An arginine projected from a strand into a binding site otherwise built of helices and loops on the target, large ribosomal subunit protein uL1 from Actinomycetota. An 82-residue helical minibinder was mutated against this site in steps, each compared with the best design so far, the incumbent. All structures and binding effects were computed and would need confirming by experiment.

Target: MANGKRYDNAVKAFDREATFAPNEAVAMSKQLATAKFDETIELVCRLGVDPRKAEEMVRGTVALPSGTGRNVRVAVFAQGEAALQAKEAGADLVGDSDLADEVEKGNFNFDIAIATPEMMPVVGKLGRALGPRGLMPNPKTGTVTDNVAKAVQEFKGGMVEYRTDKFGNVHVPIGKASFDEEALLANFETVIEELQRVKPSGSKGKYLKKVVVSSTMGPGVKVDENTL

Starting binder: MNEELKKQIKNFDADQIYYQAIFFLDVDDEKELEKYAKYFDSEITEALLKTFKKKKDIFPEYKDLIEVGIERLEKLREIQKR

Backbone model:
């Protein structure tokens, strides 16, 4: 976390309590992305769900029309032919128990993990390491699959996984500060529409409780969720 | 190999239970369970089932998820006996 004069100056120029329309929030988040590197623009939603209730779980994947701009590092837990297919599709790490051992040692040099169904008994033991980081493969998000080559290409090509954390928040990268506003807005709208489409029937009250757009180092920009 | 995995399952902490329960929540039709019946050793299925039943009382904050996991593990066990 790199704070300092740049961050302090951005915060002073910005009313944190104001809410913005989606296009304004995207524009503002780009303006507030003042780091020397190309910052990621992230969408964060606090959902009106209880992530401890089976009927209120929110998770899945969505294809972003403009991609994320990230060099996504993909790890694949697979054996045999599936492992070869993963390598050919461009997976950055491919392995079985050896890869699981590296993860247990604390080596998480990947952004997403994919597993074949046959590897899930091995991967299941990694819940302590992968779970809190949102890296645990899951059938609902397409990260547990027999077709590992397709999954690798999809996630490198702009497919993003979303899931609630233990507090009901969803974090989704929607692009880079260098993306034009239309690209970020298209990605933003796609994620919001997807979250609304998958609203669990058990959800009561206001579903999109808080919607924020931020850069890696910048302050969060509140979106007026009543406009969504 | 199975004995080591069974020991690890027995000692699952809250995070391991939570994320394992979410996995079984998302394996909700019989076709998918039949896939996993091929790959899970029946000993592993039994270890998971025993552990979920014990941990339900230890982690009451996840009781709802754990109960779904128990249901899916019982179905998995039934399939493995066919």
């Amino acid at each position: 976390m790199a704070n300092g004069k740049r961050y302090d100056n951005a915060v002073k120029a910005f009313d944190r309590e104001a809410t913005f329309a989606p296009n304004e929030a995207v524009a503002m988040s780009k303006q507030l992305a003042t780091a020397k590197f190309d910052e990621t623009i992230e969408l964060v939603c606090r959902l009106g769900v209880d992530p401890r209730k089976a009927e209120e779980m929110v998770r899945g994947t969505v294809a972003l029309p403009s991609g994320t701009g990230r060099n996504v590092r993909v790890a694949v837990f697979a054996q045999g032919e599936a492992a070869l297919q993963a390598k050919e599709a461009g997976a950055d790490l491919v392995g079985d128990s050896d890869l699981a051992d590296e993860v247990e040692k604390g080596n998480f040099n990947f952004d997403i993990a994919i597993a074949t169904p046959e590897m899930m008994p091995v991967v299941g033991k990694l819940g302590r390491a992968l779970g809190p980081r949102g890296l645990m493969p899951n059938p609902k998000t397409g990260t547990v699959t027999d077709n590992v080559a397709k999954a690798v290409q999809e996630f490198k090509g702009g497919m993003v996984e979303y899931r609630t954390d233990k507090f009901g928040n969803v974090h989704v990268p929607i692009g880079k500060a260098s993306f034009d506003e239309e690209a970020l807005l298209a990605n933003f709208e796609t994620v919001i529409e997807e979250l609304q489409r998958v609203k669990p029937s058990g959800s009561k009250g206001k579903y999109l409780k808080k919607v924020v757009v931020s850069s890696t180092m910048g302050p969060g920009v509140k979106v007026d969720e009543n406009t969504l | 190999m199975n004995e080591e995995l069974k020991k690890q399952i027995k000692n699952f902490d809250a995070d391991q239970i939570y994320y394992q329960a979410i996995f079984f929540l998302d394996v909700d039709d019989e076709k998918e369970l039949e896939k996993y019946a091929k790959y899970f050793d029946s000993e592993i299925t039994e270890a998971l089932l025993k552990t979920f039943k014990k941990k339900k009382d230890i982690f009451p904050e996840y009781k709802d998820l754990i109960e779904v996991g128990i249901e899916r593990l019982e179905k998995l066990r039934e399939i493995q006996k066919r």

In the first step, Y39F with L65I against the incumbent was a predicted tie, and neither was kept. Binder Y39 in helix 3 had rested on target P117 and E118, and L65 in helix 5 on target R52 and A54. The variant could not be placed reliably, so its contacts were unknown.

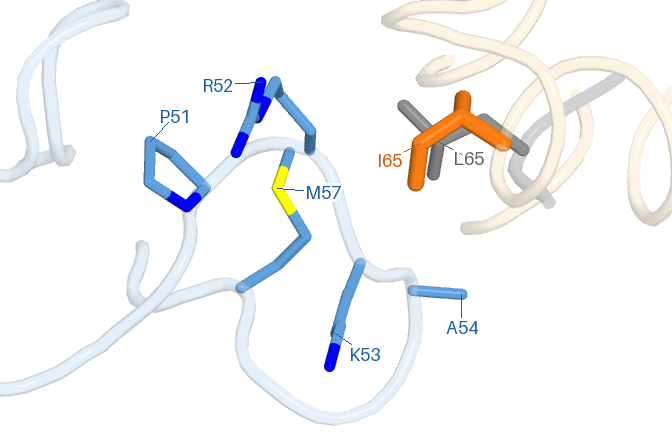
L65I near target R52, A54 and M57, with the old side chain gray, the new one orange and target residues blue. Only one of the repeated predictions is pictured each time, with dashes for its possible hydrogen bonds; the text follows the consensus of the predictions, so the two can differ.

After Q8R with I22Y, the modelled interface was plausibly less stable. Binder Q8 in helix 1 had grazed target E104 and K125, while I22 in helix 2 lay against target M57. Charge repulsion or aromatic bulk might have been responsible, but no dependable pose emerged.

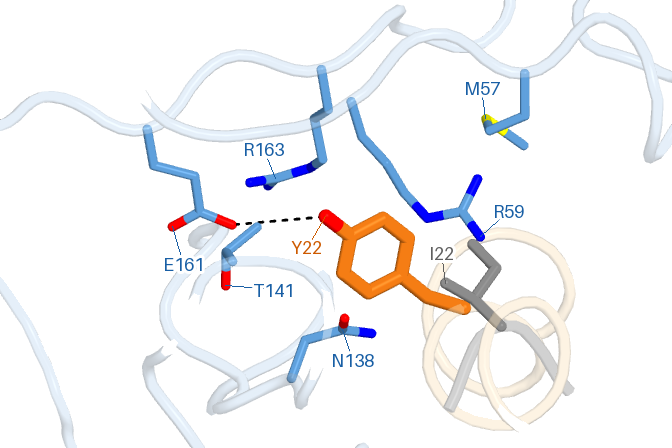
I22Y near target M57, R59 and N138.

With Q20T and F23M, affinity was predicted to stay put. In binder helix 2, Q20 had only brushed target G124, and F23 had covered target M120 and P139. Methionine preserved hydrophobic character, although the variant's placement was uncertain.

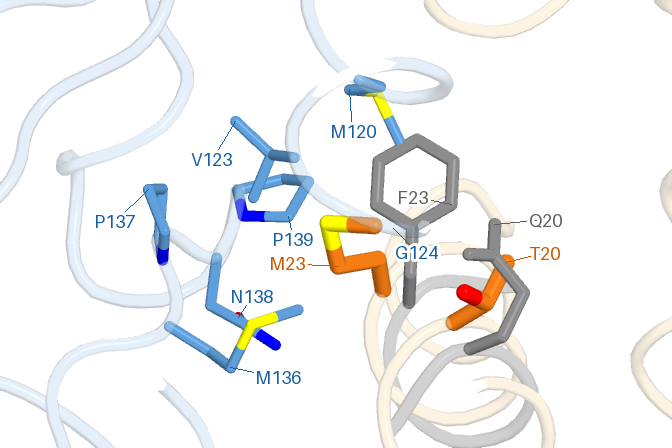
F23M and Q20T near target M120, G124 and P139.

Q20F made the binder superior in predicted binding and was carried forward. Where glutamine had scarcely reached the target, phenylalanine lay on its P121 and G124. Glycine leaves a helix surface exposed, which probably suited a flat, nonpolar ring.

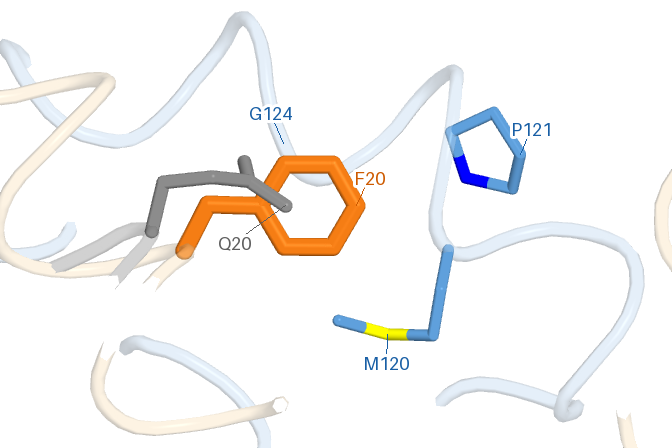
Q20F with target M120, P121 and G124.

For D64S, the predicted call was no effect on binding, and the incumbent stayed. Serine preserved this helix 5 residue's hydrogen bond to the backbone of target A54, suggesting that the negative charge was dispensable.

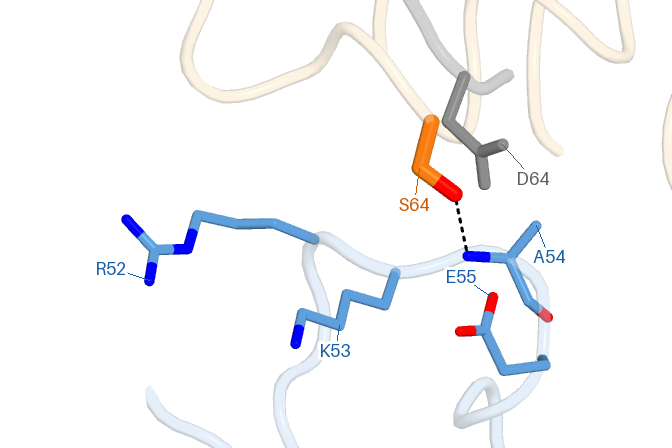
D64S with target R52, K53, A54 and E55.

Y18L moved predicted binding sharply upward and gave a new incumbent. The helix 2 tyrosine had hydrogen-bonded to the backbone of target P51 and leaned on target K166, whereas leucine made no lasting contact. Binder M1, E4 and L5 gained packing on target V122, K125 and G124, respectively, while other contacts lapsed. These changes did not readily explain so large a gain.

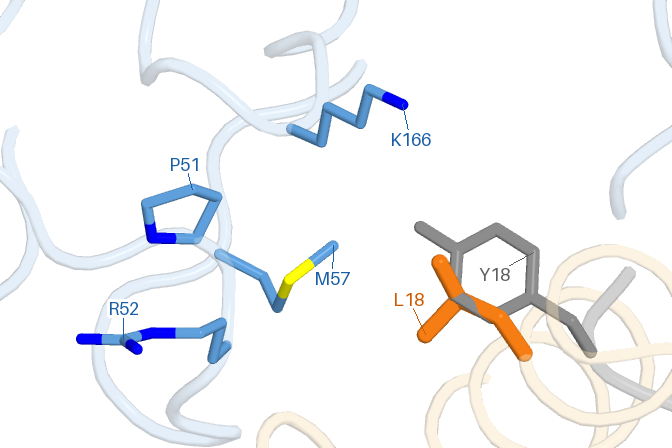
Y18L near target P51, M57 and K166.

L18Y with D64E against the incumbent left a large predicted advantage to the incumbent. Tyrosine recovered its contacts, and the recent helix 1 gains disappeared. Binder E64 lost the bond to target A54 while remaining near the like-charged target E55. Reversing the previous step could alone have accounted for the decline.

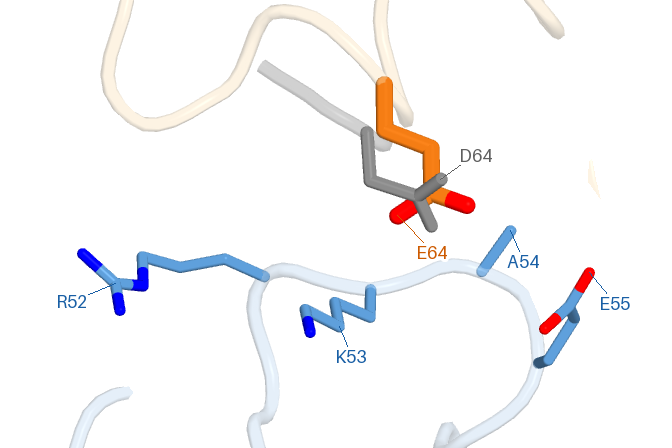
D64E near target A54 and E55.

After E32M with F40W, the computed interface was much less stable. Binder E32 in helix 3 had made no persistent contact, while F40, in the following loop, had sat on target M120 and P121. Without a trustworthy pose, the cause remained unclear.

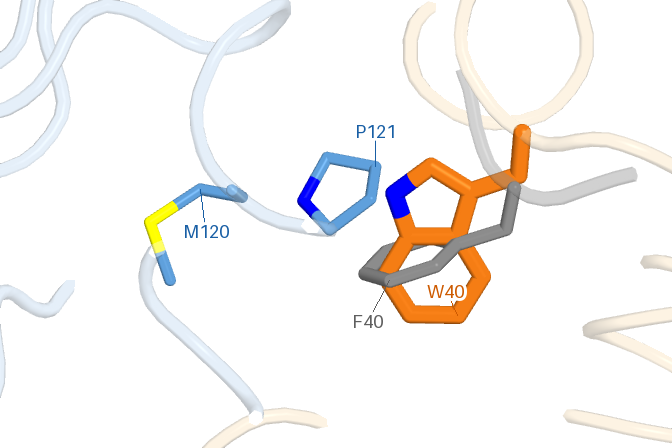
F40W with target M120 and P121.

With L18Y and F40W, affinity was predicted to increase, and both were retained. Tyrosine again engaged target P51 and K166. Tryptophan stayed on target P121 and added a hydrogen bond to the backbone of target P117, which phenylalanine, lacking a ring NH, could not make. The variant differed from the earlier Q20F incumbent only by W40, implying that tryptophan helped alongside Y18. Its poor showing in the preceding step might have reflected M32 or L18.

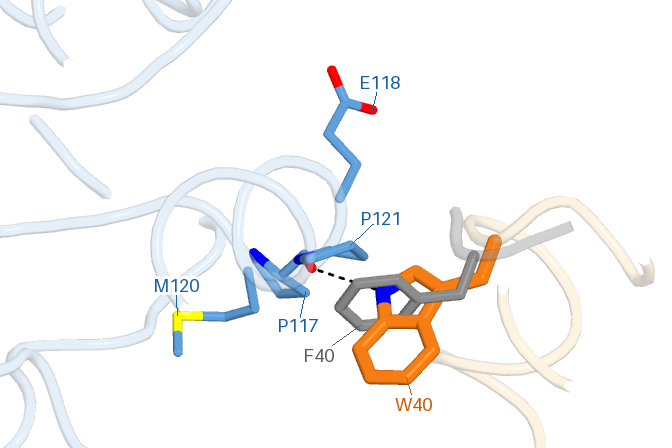
F40W with target P117, E118, M120 and P121, the old binder laid onto the new pose.

Y18F with D26I made the binder far inferior in predicted binding. F18 kept target K166 but lacked the hydroxyl to bond with target P51. Binder D26 in helix 2 had formed a salt bridge with target R59, the strand arginine, and a hydrogen bond with target N138. Isoleucine merely lay against them. Since position 18 had managed without its bond as leucine, the lost carboxylate was the likelier cause.

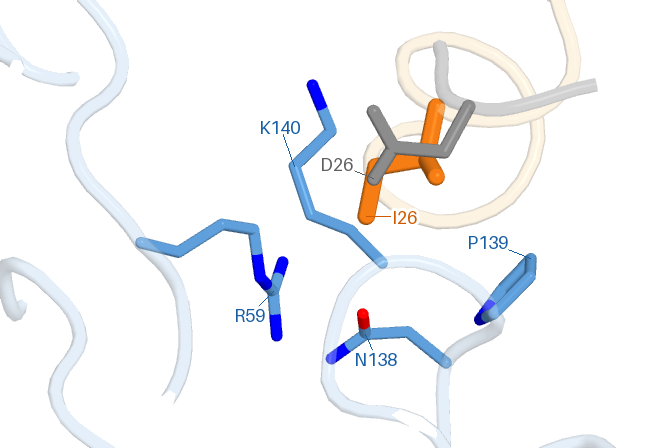
D26I with target R59, N138, P139 and K140.

For E61D, the predicted call was unchanged binding, and it was not adopted. Either acid at this binder loop position only skimmed target R52, so shortening it presumably mattered little.

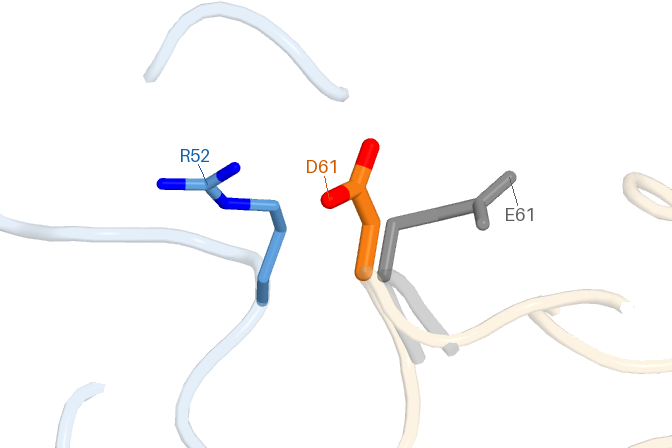
E61D beside target R52.

Y39K with E71D sent predicted binding upward, and the pair entered the incumbent. Binder Y39 had packed on target P117 and E118 and hydrogen-bonded to target D146. Lysine formed salt bridges with both acids, while binder K35 gave up its own bridge to D146. Position 71 in helix 5 made no sustained contact in either form, so charge pairing by K39 was the probable source, though it was not tested alone.

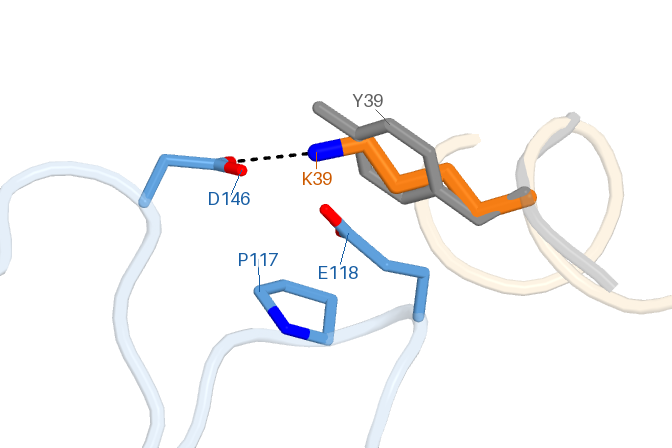
Y39K with target P117, E118 and D146.

D26E against the incumbent gave the incumbent a large predicted advantage. Glutamate still touched target N138 and K140 but lost the salt bridge to R59 and the hydrogen bond to N138. Binder L25 also left target R59, and binder D64 lost its bond to target A54. The charge was unchanged, so the extra methylene apparently misplaced the carboxylate.

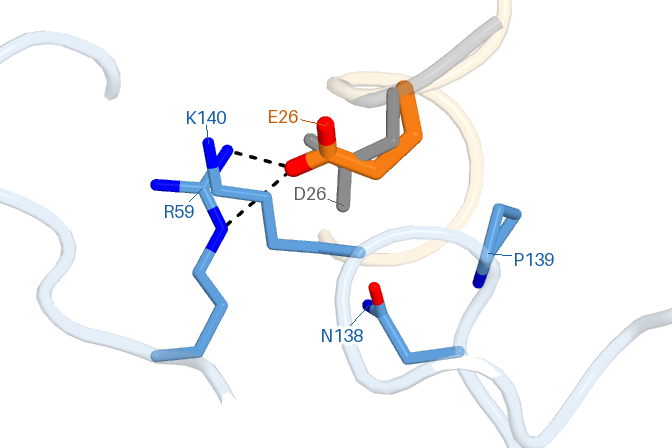
D26E with target R59, N138, P139 and K140.

After F20V with K39Y, the interface was predicted to be far less stable. Binder F20 had by then spanned target M120 and G124, but valine reached only G124. Tyrosine traded the lysine's salt bridges for packing on target P117 and a hydrogen bond to target D146. Both losses could have contributed.

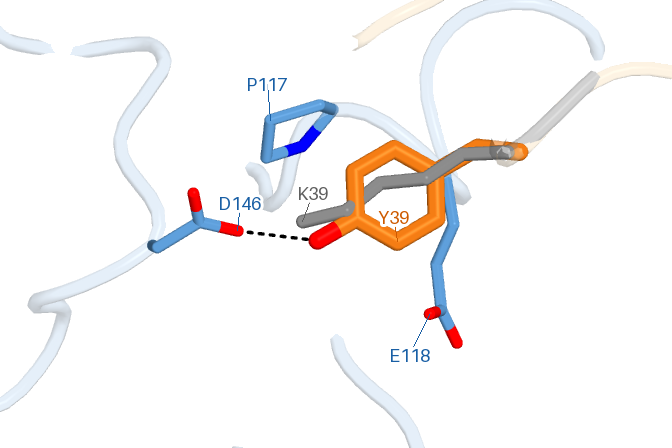
K39Y with target P117, E118 and D146.

With L25H, affinity was expected to decrease. The helix 2 leucine had nestled against target A54, M57 and R59. Histidine remained on A54 and M57 and hydrogen-bonded to R59 and the A54 backbone, while binder D64 lost its bond to that backbone. The new bonds perhaps failed to repay the burial of a polar ring.

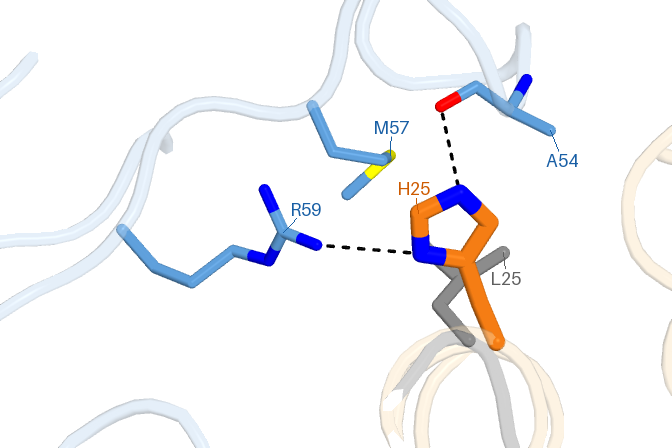
L25H with target A54, M57 and R59.

L5F with Y19W left the binder far inferior in modelled binding. In helix 1, F5 added target K125 to the leucine's contacts with target P121 and V122, but binder Q8 lost its hydrogen bond to K125. In helix 2, W19 kept target G127 and G131 while exchanging P132 and K166 for M136. Either enlargement might have disturbed the fit.

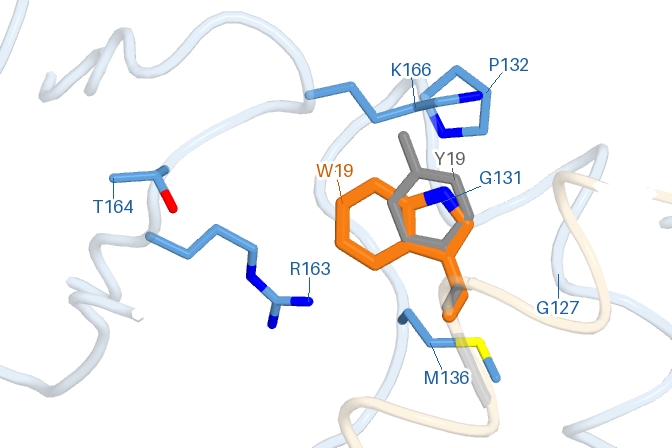
Y19W with target G127, G131, P132, M136 and K166.

For L5F with I22V, the predicted call was greatly reduced binding. F5 shifted from target V122 toward G124 and K125, and the binder's Q8 bond to K125 vanished again. V22 retained the isoleucine's contact with target M57. The repeated loss implicated F5, although neither mutation was isolated.

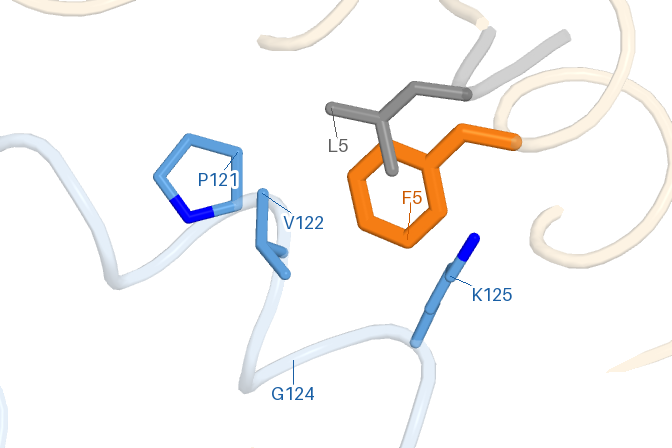
L5F with target P121, V122, G124 and K125.

The best design carried Q20F, Y39K, F40W and E71D. It was predicted to bind far better than the starting binder, and its interface was modelled with confidence.

Final binder: MNEELKKQIKNFDADQIYYFAIFFLDVDDEKELEKYAKKWDSEITEALLKTFKKKKDIFPEYKDLIEVGIDRLEKLREIQKR

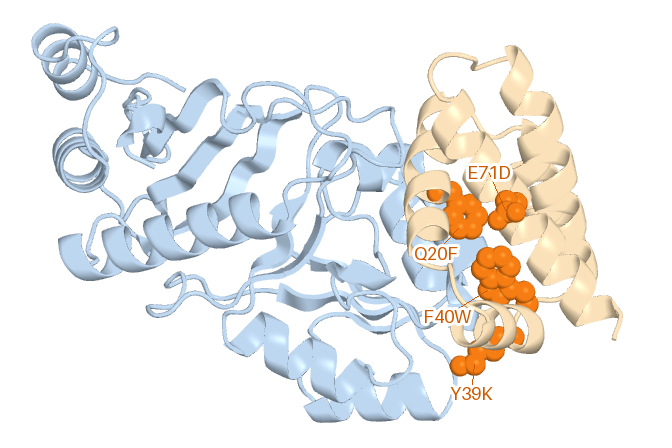
The final complex, with the target pale blue, the binder pale orange and side chains differing from the start as orange spheres.

Overall, the predictions favored a nonpolar centre flanked by accurately placed charges. The target surface from P117 to G124 suited phenylalanine at binder position 20 and tryptophan at 40, with F23 alongside on target M120, P139 and V144. Target R59 and N138 called for aspartate at 26, and target E118 and D146 appeared to prefer lysine at 39. Leucine at 25 and isoleucine at 22 covered target M57. Binder D13 and Q16 engaged target R128 and D15 engaged target K166, though these were never varied. Position 18 remained ambiguous: leucine was favored alongside F40, but the best design paired tyrosine with W40.

The predictions argued most clearly against lengthening D26 or placing histidine at 25. On evidence from paired mutations only, they also disfavored removing the charge at 26, shrinking F20, and enlarging L5, Y19 or I22.